Side-chain replacements in a nanobody designed against a Desulfobacterales protein

The target was a type I restriction enzyme R protein N-terminal domain-containing protein from Desulfobacterales.

Target sequence: MADEHHYVFGETEDFLTGEVLTDTHDERYRQKIARILVEEKGYAKEDVRPRLDLMAQAGENRRQLMVDFAVSVDGKTAMIIRYAPGSLITRHRPCIAAARLLEPYQVPFVVVTNGEDAQVLDVKTGKVIAEGLDSIPDKAALEELAGDAAFDPIDDKRREMESRIIYTYEAVGACNCDIC

Starting nanobody, numbered sequentially rather than by an antibody scheme: QVQLVESGGGLVQPGGSLRLSCAASGSTLKVFFSGWYRQAPGKQRELVAHIVDEDIINYADSVKGRFTISRDNAKNTVYLQMNSLKPEDTAVYYCNEFRYDDDDDDDLDSEFEDSWGQGTQVTVSS

Predicted complex (target, then binder):
């Protein structure tokens, strides 16, 4: 693969891990979100896992979705965050599916964000419960929300269907790695 | 119970056209997405085109500019117009629809139906 000669800004260091990343407009938004979580919302760096890969399937066909952040409280992943430019609403269903597949249990909350705005969703109901970057729960708020939430796993048949939903949303022209 | 019936396949010369139809019956659930896949002998089934959430239309790179997907909601039918056909388009074409229960309760996952047709053969032969 030939590199694009448009390294927009060169390289940057991941705030959470120290890893060297390609410095792009999208990466700058992801770094902004990481700093908000740690510096403003009270999470420790150890509470926040970045860049989690999830493989989605429809029969033999496979696509990869990246969960930008998984946020833990009390030893469990309670919230995932997906960054993408543009409209937030088209990200609701695939991100809910990702929350159901990432862990051996349902992750109860999802944040979708384009770096300027955000929506917080309750995974059980699929409904938006808060809006705006400022509405992303801080650590104390997430601990309270998670204390009332169910983390029940879903069965294998439902997992297959959730994987199919992700695959359908991610299948178009964008797959970096089919079975990879 | 959803039944999907494909039609419109057949034998055609290179550069020719075919129009595939997929008529759905037996479901009151709302269509979440619908589309066409194809499978050539010895290959995996691959996405050709789909309509997601009624207005997001996507095509495989190999068919862009030659194939057009559309849906007639009144007839509960999805179409694939295939123009400028090539021998590489030879495959069994499958219709797929994913439907969900459009009710207002708080349980987003109460019902989904993932339906596949039996397939229709398209052969492009010089």
């Amino acid at each position: 693969m030939a590199d694009e000669h448009h390294y927009v800004f060169g390289e940057t260091e991941d705030f959470l891990t120290g890893e060297v990343l390609t410095d792009t407009h999208d990466e700058r938004y992801r770094q902004k979100i990481a700093r908000i979580l740690v510096e403003e919302k009270g999470y420790a760096k150890e509470d926040v896992r970045p860049r989690l890969d999830l493989m989605a399937q429809a029969g033999e066909n496979r696509r990869q979705l990246m969960v930008d952040f998984a946020v833990s409280v009390d030893g469990k992943t309670a919230m995932i965050i997906r960054y993408a430019p543009g409209s937030l609403i088209t990200r609701h269903r695939p991100c809910i599916a990702a929350a159901r597949l990432l862990e051996p249990y349902q992750v109860p909350f999802v944040v979708v964000t384009n770096g300027e705005d955000a929506q917080v969703l309750d995974v059980k109901t699929g409904k938006v419960i808060a809006e705006g970057l400022d509405s992303i729960p801080d650590k104390a708020a997430l601990e309270e929300l998670a204390g009332d939430a169910a983390f029940d796993p879903i069965d294998d048949k439902r997992r297959e269907m959730e994987s199919r939903i992700i695959y359908t949303y991610e299948a178009v022209g964008a797959c970096n790695c089919d079975i990879c | 119970q959803v039944q999907l019936v494909e039609s419109g396949g057949g034998l055609v010369q290179p550069g020719g056209s075919l129009r595939l139809s997929c008529a759905a019956s037996g479901s009151t659930l709302k269509v979440f997405f619908s589309g066409w896949y194809r499978q050539a002998p010895g290959k995996q089934r691959e996405l050709v085109a789909h309509i997601v959430d009624e207005d997001i239309i996507n095509y495989a790179d190999s068919v862009k500019g030659r194939f057009t997907i559309s849906r007639d909601n009144a007839k509960n039918t999805v179409y694939l117009q295939m123009n400028s056909l090539k021998p590489e388009d030879t495959a069994v074409y499958y219709c797929n629809e994913f439907r969900y229960d459009d009710d207002d309760d708080d349980d987003l996952d109460s019902e989904f139906e993932d339906s596949w047709g039996q397939g229709t053969q398209v052969t492009v032969s010089s």

All structures and effects on binding described here were estimates from a structure prediction model, and none was measured.

The first step combined p.Phe98Asn and p.Asp109Asn in the nanobody's CDR3. Neither original residue had assignable contacts, because the starting design could not be placed reliably on the target. Seemingly, the variant's predicted affinity was lower than that of the start. Its placement was equally unresolved, leaving no structural explanation, and the start remained the working design.

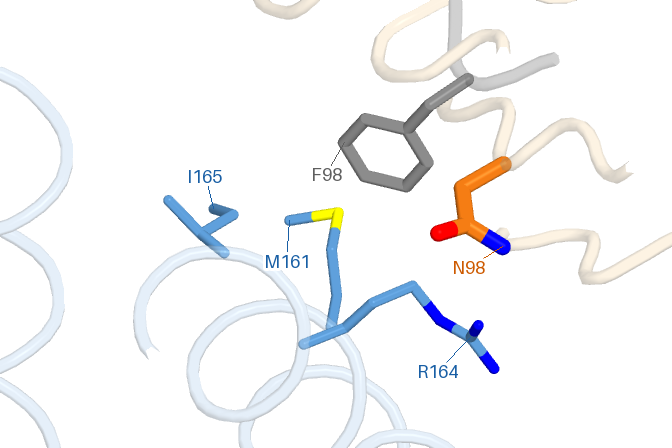
The p.Phe98Asn site near target Met161, Arg164 and Ile165, with the old side chain gray, the new one orange and target residues blue. Only one of the repeated predictions is pictured each time, with dashes for its possible hydrogen bonds; some don't hold up in repeat predictions, and the text doesn't count them.

The second step paired p.Phe98Ile with p.Phe112Tyr, again at CDR3 positions without known partners. Versus the working design, the pair was predicted to bind better, and it was kept. A defined pose emerged, with both new residues against target Met161 and Tyr112 also touching and hydrogen-bonding to target Arg93. A branched hydrocarbon beside methionine and a hydroxyl beside arginine were both plausible gains, although their contributions could not be separated.

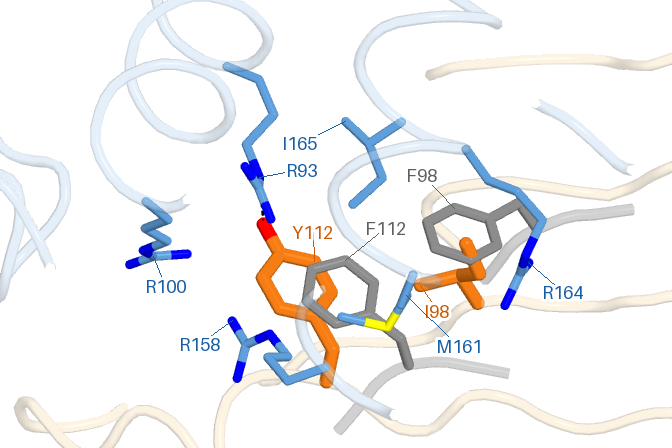
The replacements p.Phe98Ile and p.Phe112Tyr, with target residues including Arg93, Met161 and Ile165.

Next, p.Asp53Asn neutralized a CDR2 aspartate that hydrogen-bonded to target Tyr169. The mutant was expected to bind less avidly than the working design and was dropped. No dependable pose remained. An amide generally accepts hydrogen bonds more weakly than a carboxylate, which may have contributed.

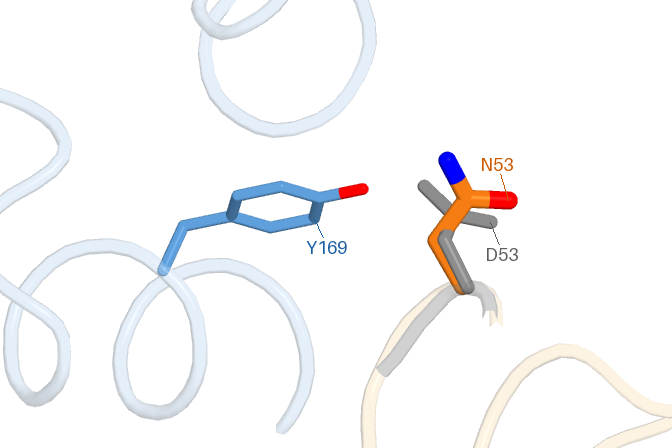
The p.Asp53Asn variant laid onto the earlier pose, beside target Tyr169.

The following step joined p.Phe32Ile to p.Asn96Met. In CDR1, Phe32 had rested against target Arg93, Ile165 and Tyr169, while Asn96 in CDR3 had hydrogen-bonded to target Arg164. The variant's computed affinity was far lower than the working design's, and it was discarded. Its position on the target became uncertain. Methionine could not reproduce the polar bond, but either replacement might have been responsible.

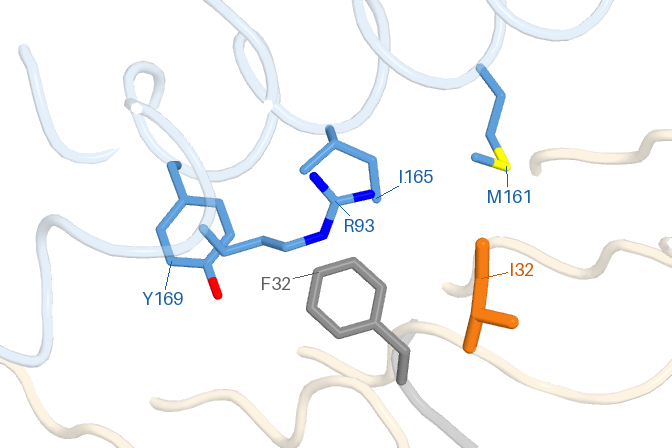
The p.Phe32Ile site with target Arg93, Met161, Ile165 and Tyr169.

The replacements p.His50Thr and p.Asp114Tyr were then made together. His50 in CDR2 had touched target Thr168, and Asp114 in CDR3 had formed a salt bridge with target Arg164, despite lying near the like-charged target Glu160. Versus the working design, predicted binding was far worse, and neither was retained. The model found no convincing pose. Loss of the salt bridge was a likely cause, though the shorter side chain at position 50 may also have mattered.

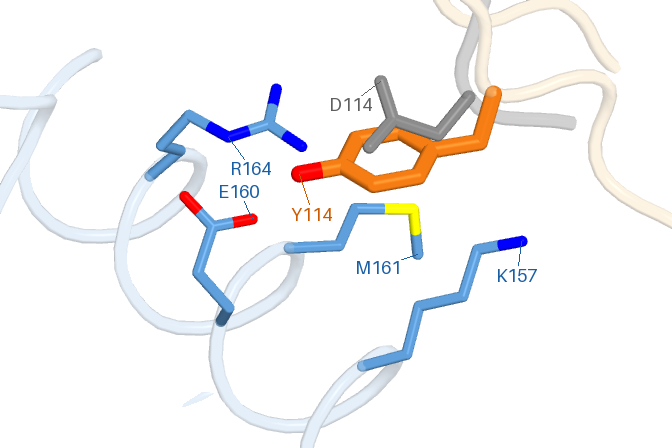
The p.Asp114Tyr replacement laid onto the earlier pose, near target Glu160, Met161 and Arg164.

Another step combined p.Val52Ala and p.Glu111Tyr. Val52 in CDR2 had lain against target Thr168 and Tyr169, whereas Glu111 in CDR3 had no persistent partner. The mutant was expected to bind more avidly and became the working design. Ala52 still touched target Tyr169, and Tyr111 made no lasting contact. Nanobody Phe33 gained target Arg164 and Ile165, and framework Leu47 reached target Asn61. The Asp53 hydrogen bond disappeared, so that bond was apparently dispensable. A smaller residue 52 may have allowed closer seating, but removing the charge at 111 could also have helped.

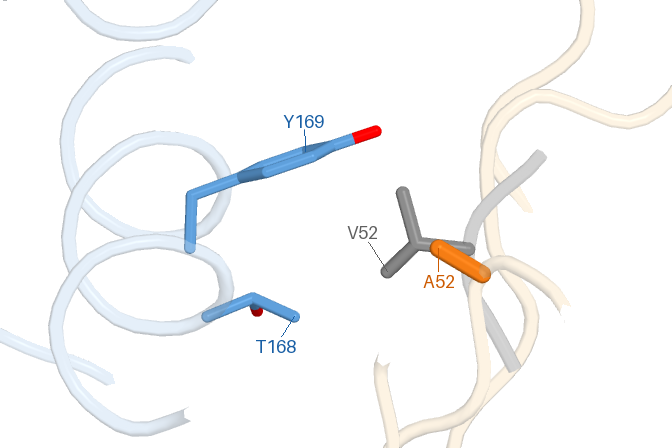
The p.Val52Ala site with target Thr168 and Tyr169.

The single replacement p.Asp114Ser removed the aspartate that bridged to target Arg164 and now also touched target Met161. Modelled affinity fell far below that of the working design, which was retained. The variant had no reliable placement. Any relief of repulsion from target Glu160 was probably outweighed by the lost salt bridge.

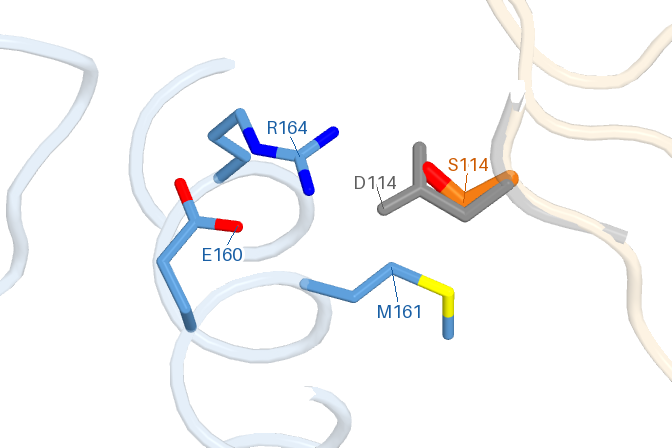
The p.Asp114Ser variant laid onto the earlier pose, with target Glu160, Met161 and Arg164.

With p.Ala52Gly, the methyl group touching target Tyr169 was removed. Versus the working design, the variant was predicted to bind about equally well, and alanine stayed. Gly52 had no stable contact, while nanobody Phe33 gained target Tyr169 and lost target Arg164. The neighboring ring may have compensated for the missing methyl.

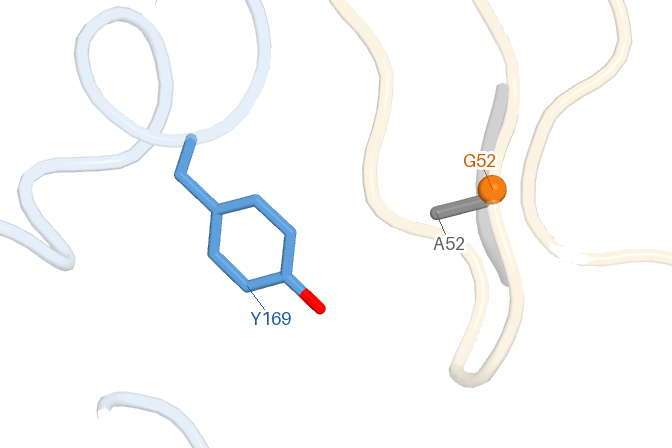
The p.Ala52Gly site beside target Tyr169.

The next step coupled p.Asp107Leu with p.Asp114Ser. Asp107 in CDR3 had only grazed target Lys124, and Asp114 had held the bridge to target Arg164. The mutant was expected to bind far less avidly than the working design and was set aside. No trustworthy pose was obtained. Since p.Asp114Ser alone had behaved similarly, little could be inferred about the leucine.

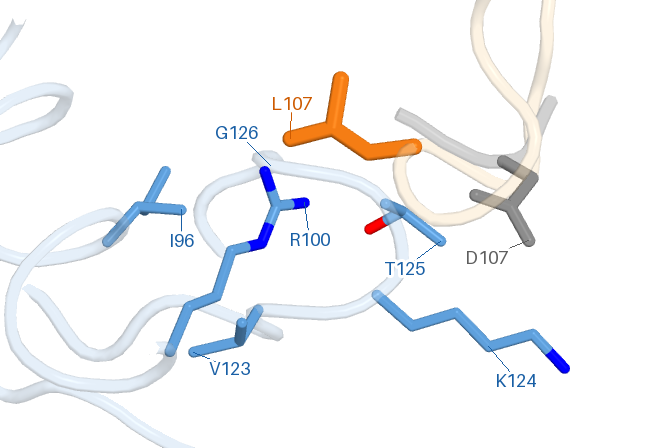
The p.Asp107Leu site with target residues including Ile96, Arg100 and Lys124.

Two side chains were then enlarged by p.Phe33Trp and p.Asp109Glu. Phe33 in CDR1 had contacted target Arg164 and Ile165, while Asp109 had formed salt bridges with target Arg100 and Arg158, close to the acidic target Glu162. The variant's predicted affinity was lower than the working design's, and it was not kept. Trp33 retained only target Arg164, and Glu109 had no consistent partner. Preserving aromaticity and charge seemed insufficient when the shapes changed, although neither replacement was tested alone.

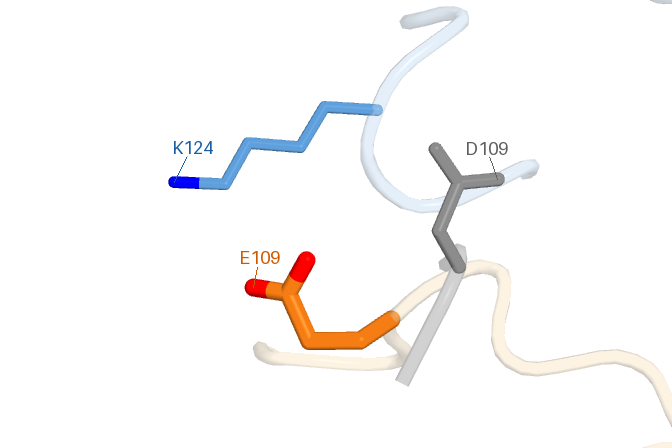
The p.Asp109Glu site and target Lys124, with the old binder laid onto the new pose.

In the step combining p.Ile56Met and p.Asp114Ser, the original CDR2 isoleucine had leaned on target Tyr169 and the aspartate had paired with target Arg164. Versus the working design, computed binding was far worse, and the pair was rejected. The pose was again indeterminate. The serine could account for this by itself, leaving the effect of methionine unknown.

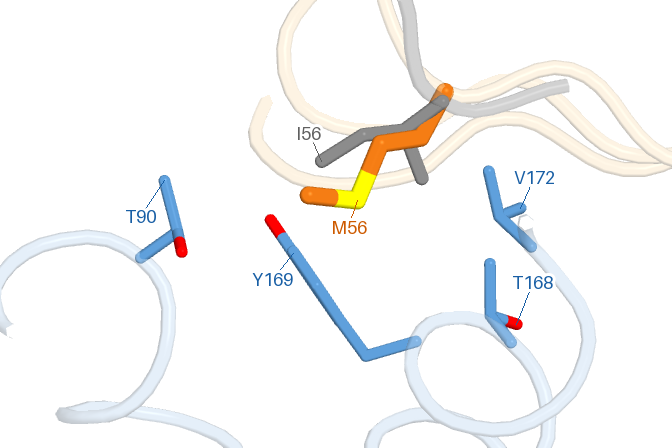
The p.Ile56Met replacement laid onto the earlier pose, near target Thr168, Tyr169 and Val172.

The replacement p.Asp114Thr put a branched, neutral residue in place of the aspartate beside target Met161 and Arg164. This mutant was expected to bind far less avidly than the working design and was abandoned. It could not be positioned with confidence. The agreement between serine and threonine suggested that a hydroxyl could not stand in for the carboxylate.

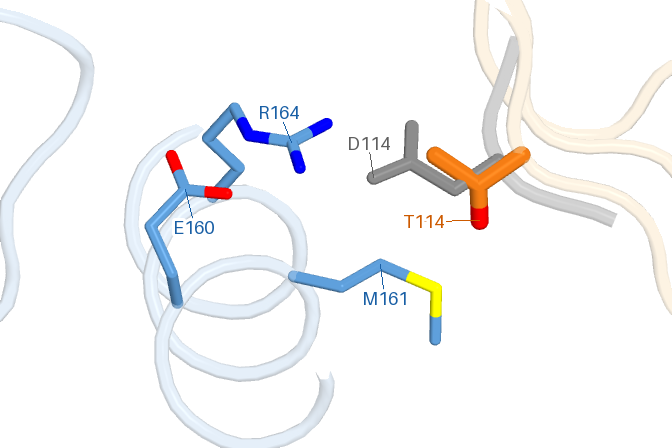
The p.Asp114Thr variant laid onto the earlier pose, with target Glu160, Met161 and Arg164.

A further step combined p.Asn58Met and p.Asn96Thr. Asn58 in CDR2 had touched target Ala171, and Asn96 had hydrogen-bonded to target Arg164. Seemingly, predicted affinity was about the same as that of the working design, which stayed unchanged. Met58 lay against target Tyr167, and Thr96 only brushed target Arg164. Framework Arg45 lost its backbone hydrogen bond with target Glu60, and Leu47 lost target Asn61. New hydrophobic contact may have offset these losses, or they may have mattered little.

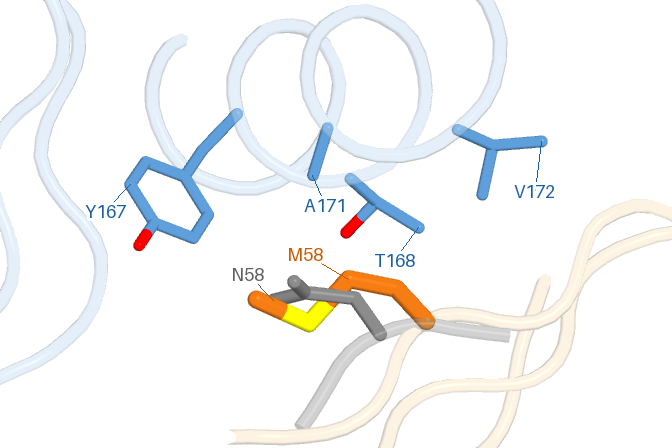
The p.Asn58Met site with target Tyr167, Thr168, Ala171 and Val172.

Then p.Glu54Asp shortened a CDR2 residue that had no regular contact with the target. Versus the working design, it was predicted to bind better and was carried forward. Asp54 touched and hydrogen-bonded to target Tyr169. Nanobody Tyr100 gained contact with target Met161 and Arg93, including a hydrogen bond to the latter, while Asp109 stopped packing against target Arg158. With charge unchanged, the shorter side chain probably positioned its carboxylate more favorably.

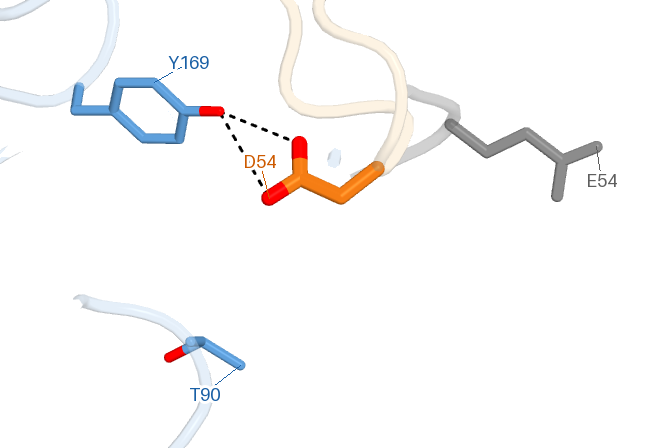
The p.Glu54Asp site with target Thr90 and Tyr169, the old binder laid onto the new pose.

The replacement p.Phe32Arg exchanged the ring lying against target Arg93 and Ile165 for a flexible cation. The mutant was expected to bind more avidly and became the working design. Arg32 itself had no enduring contact. Instead, nanobody Phe33 reached target Arg93, Asp107 settled against target Lys124, and framework Trp116 met target Arg164, while Tyr100 lost its packing contacts. The benefit therefore appeared indirect, perhaps because the vacated space let neighbors settle.

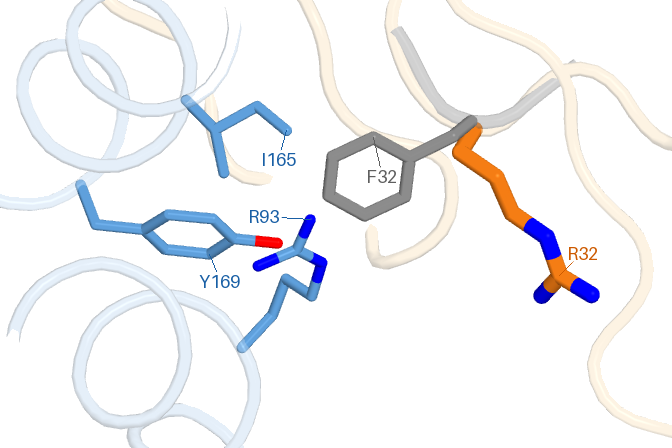
The p.Phe32Arg site with target Arg93, Ile165 and Tyr169.

With p.Ser110Glu, a charge was added at a CDR3 position lacking any steady partner. The variant's modelled affinity was far lower than the working design's, and serine was retained. Glu110 merely skimmed target Arg158. Nanobody Asp53 and Asn58 gained hydrogen bonds to target Tyr169 and Arg63, respectively, but Phe33 lost target Arg93 and Tyr169, and framework Tyr37 lost target Arg164. Nanobody Arg32 also approached the like-charged target Arg93. The new bonds presumably could not repay the disrupted aromatic packing.

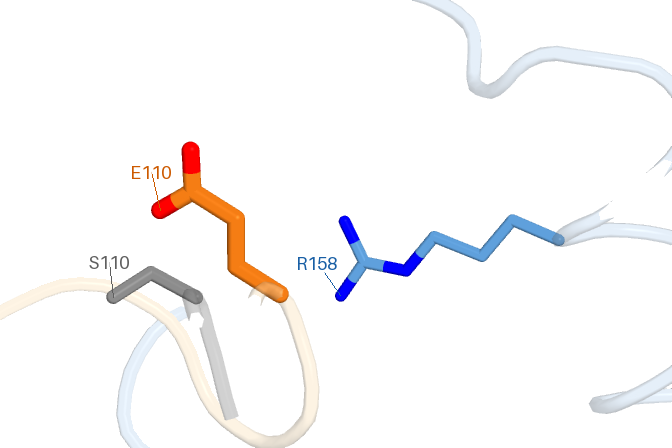
The p.Ser110Glu site beside target Arg158.

The replacement p.Ile56Val trimmed one carbon from the side chain resting on target Tyr169. Versus the working design, predicted binding was far worse, and isoleucine was kept. Val56 still touched that tyrosine, but Phe33 and Tyr37 lost the same contacts as in the preceding step. Nanobody Phe33 gained target Arg164, and Arg32 met target Ile165 while nearing target Arg93. Isoleucine may have supported the surrounding packing, although the local contact alone did not explain so large an effect.

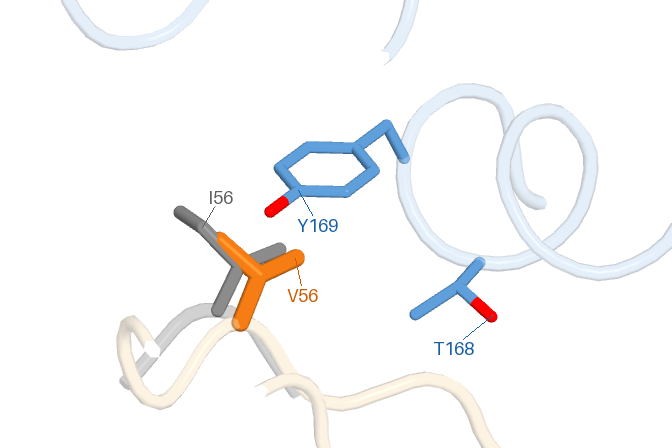
The p.Ile56Val site with target Thr168 and Tyr169.

The pair p.Asp109Tyr and p.Asp114Met removed two carboxylates. Asp109 had bridged to target Arg93, Arg100 and Arg158, and Asp114 to target Arg164. The mutant was expected to bind far less avidly than the working design and was discarded. No credible pose survived. Neither neutral residue could form salt bridges, but the known sensitivity of position 114 prevented a separate judgment of Tyr109.

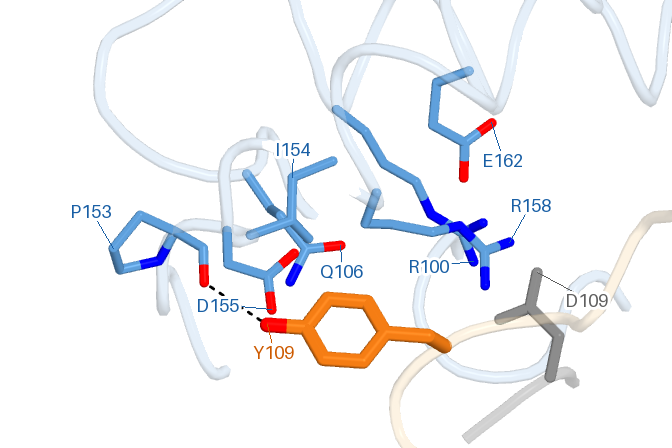
The p.Asp109Tyr site with target residues including Arg100, Arg158 and Glu162.

The best design overall carried p.Phe32Arg, p.Val52Ala, p.Glu54Asp, p.Phe98Ile, p.Glu111Tyr and p.Phe112Tyr. It was predicted to bind far better than the start, with a confidently modelled interface.

Final sequence: QVQLVESGGGLVQPGGSLRLSCAASGSTLKVRFSGWYRQAPGKQRELVAHIADDDIINYADSVKGRFTISRDNAKNTVYLQMNSLKPEDTAVYYCNEIRYDDDDDDDLDSYYEDSWGQGTQVTVSS

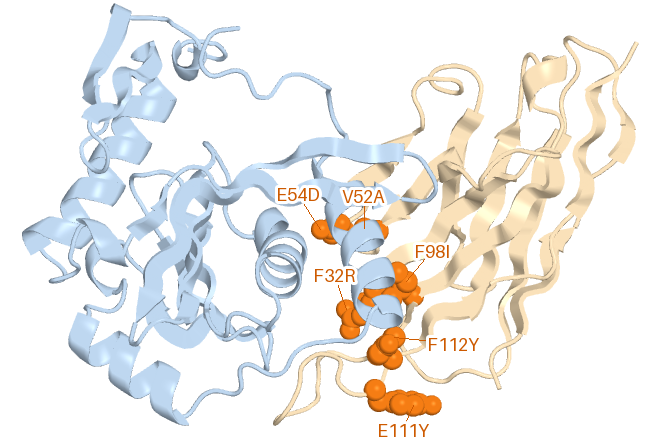
The final complex, with the target pale blue, the binder pale orange and side chains differing from the start as orange spheres.

Taken together, the predictions favored a binder that offered carboxylates to the target's basic residues. The clearest case was Asp114 facing target Arg164, since every variant lacking it fared far worse. Asp109 among target Arg93, Arg100 and Arg158, and Asp107 beside target Lys124, fitted the same pattern, though neither was changed alone.

The predictions also favored hydrophobic and aromatic cover along the target helix running from Arg158 to Tyr169. Nanobody Ile98 and Tyr112 covered target Met161, Phe33 lay over target Ile165, Thr168 and Tyr169, Ile56 met target Tyr169, and Tyr37 and Trp116 flanked target Arg164. Polar support came from nanobody His50, Asn96 and Tyr100, hydrogen-bonded to target Thr168, Arg164 and Arg93, respectively. At the edges, nanobody Arg45, Leu47 and Leu108 formed backbone hydrogen bonds with target Glu60, Asn61 and Lys124.

Elsewhere in the nanobody, the predictions accommodated a small residue at 52 and preferred aspartate to glutamate at 54 and arginine to phenylalanine at 32, although neither of the last two kept a steady contact in the final model. They argued against neutralizing Asp114 or Asp53, shortening Ile56, adding an acid at 110, or enlarging Phe33 and Asp109 together.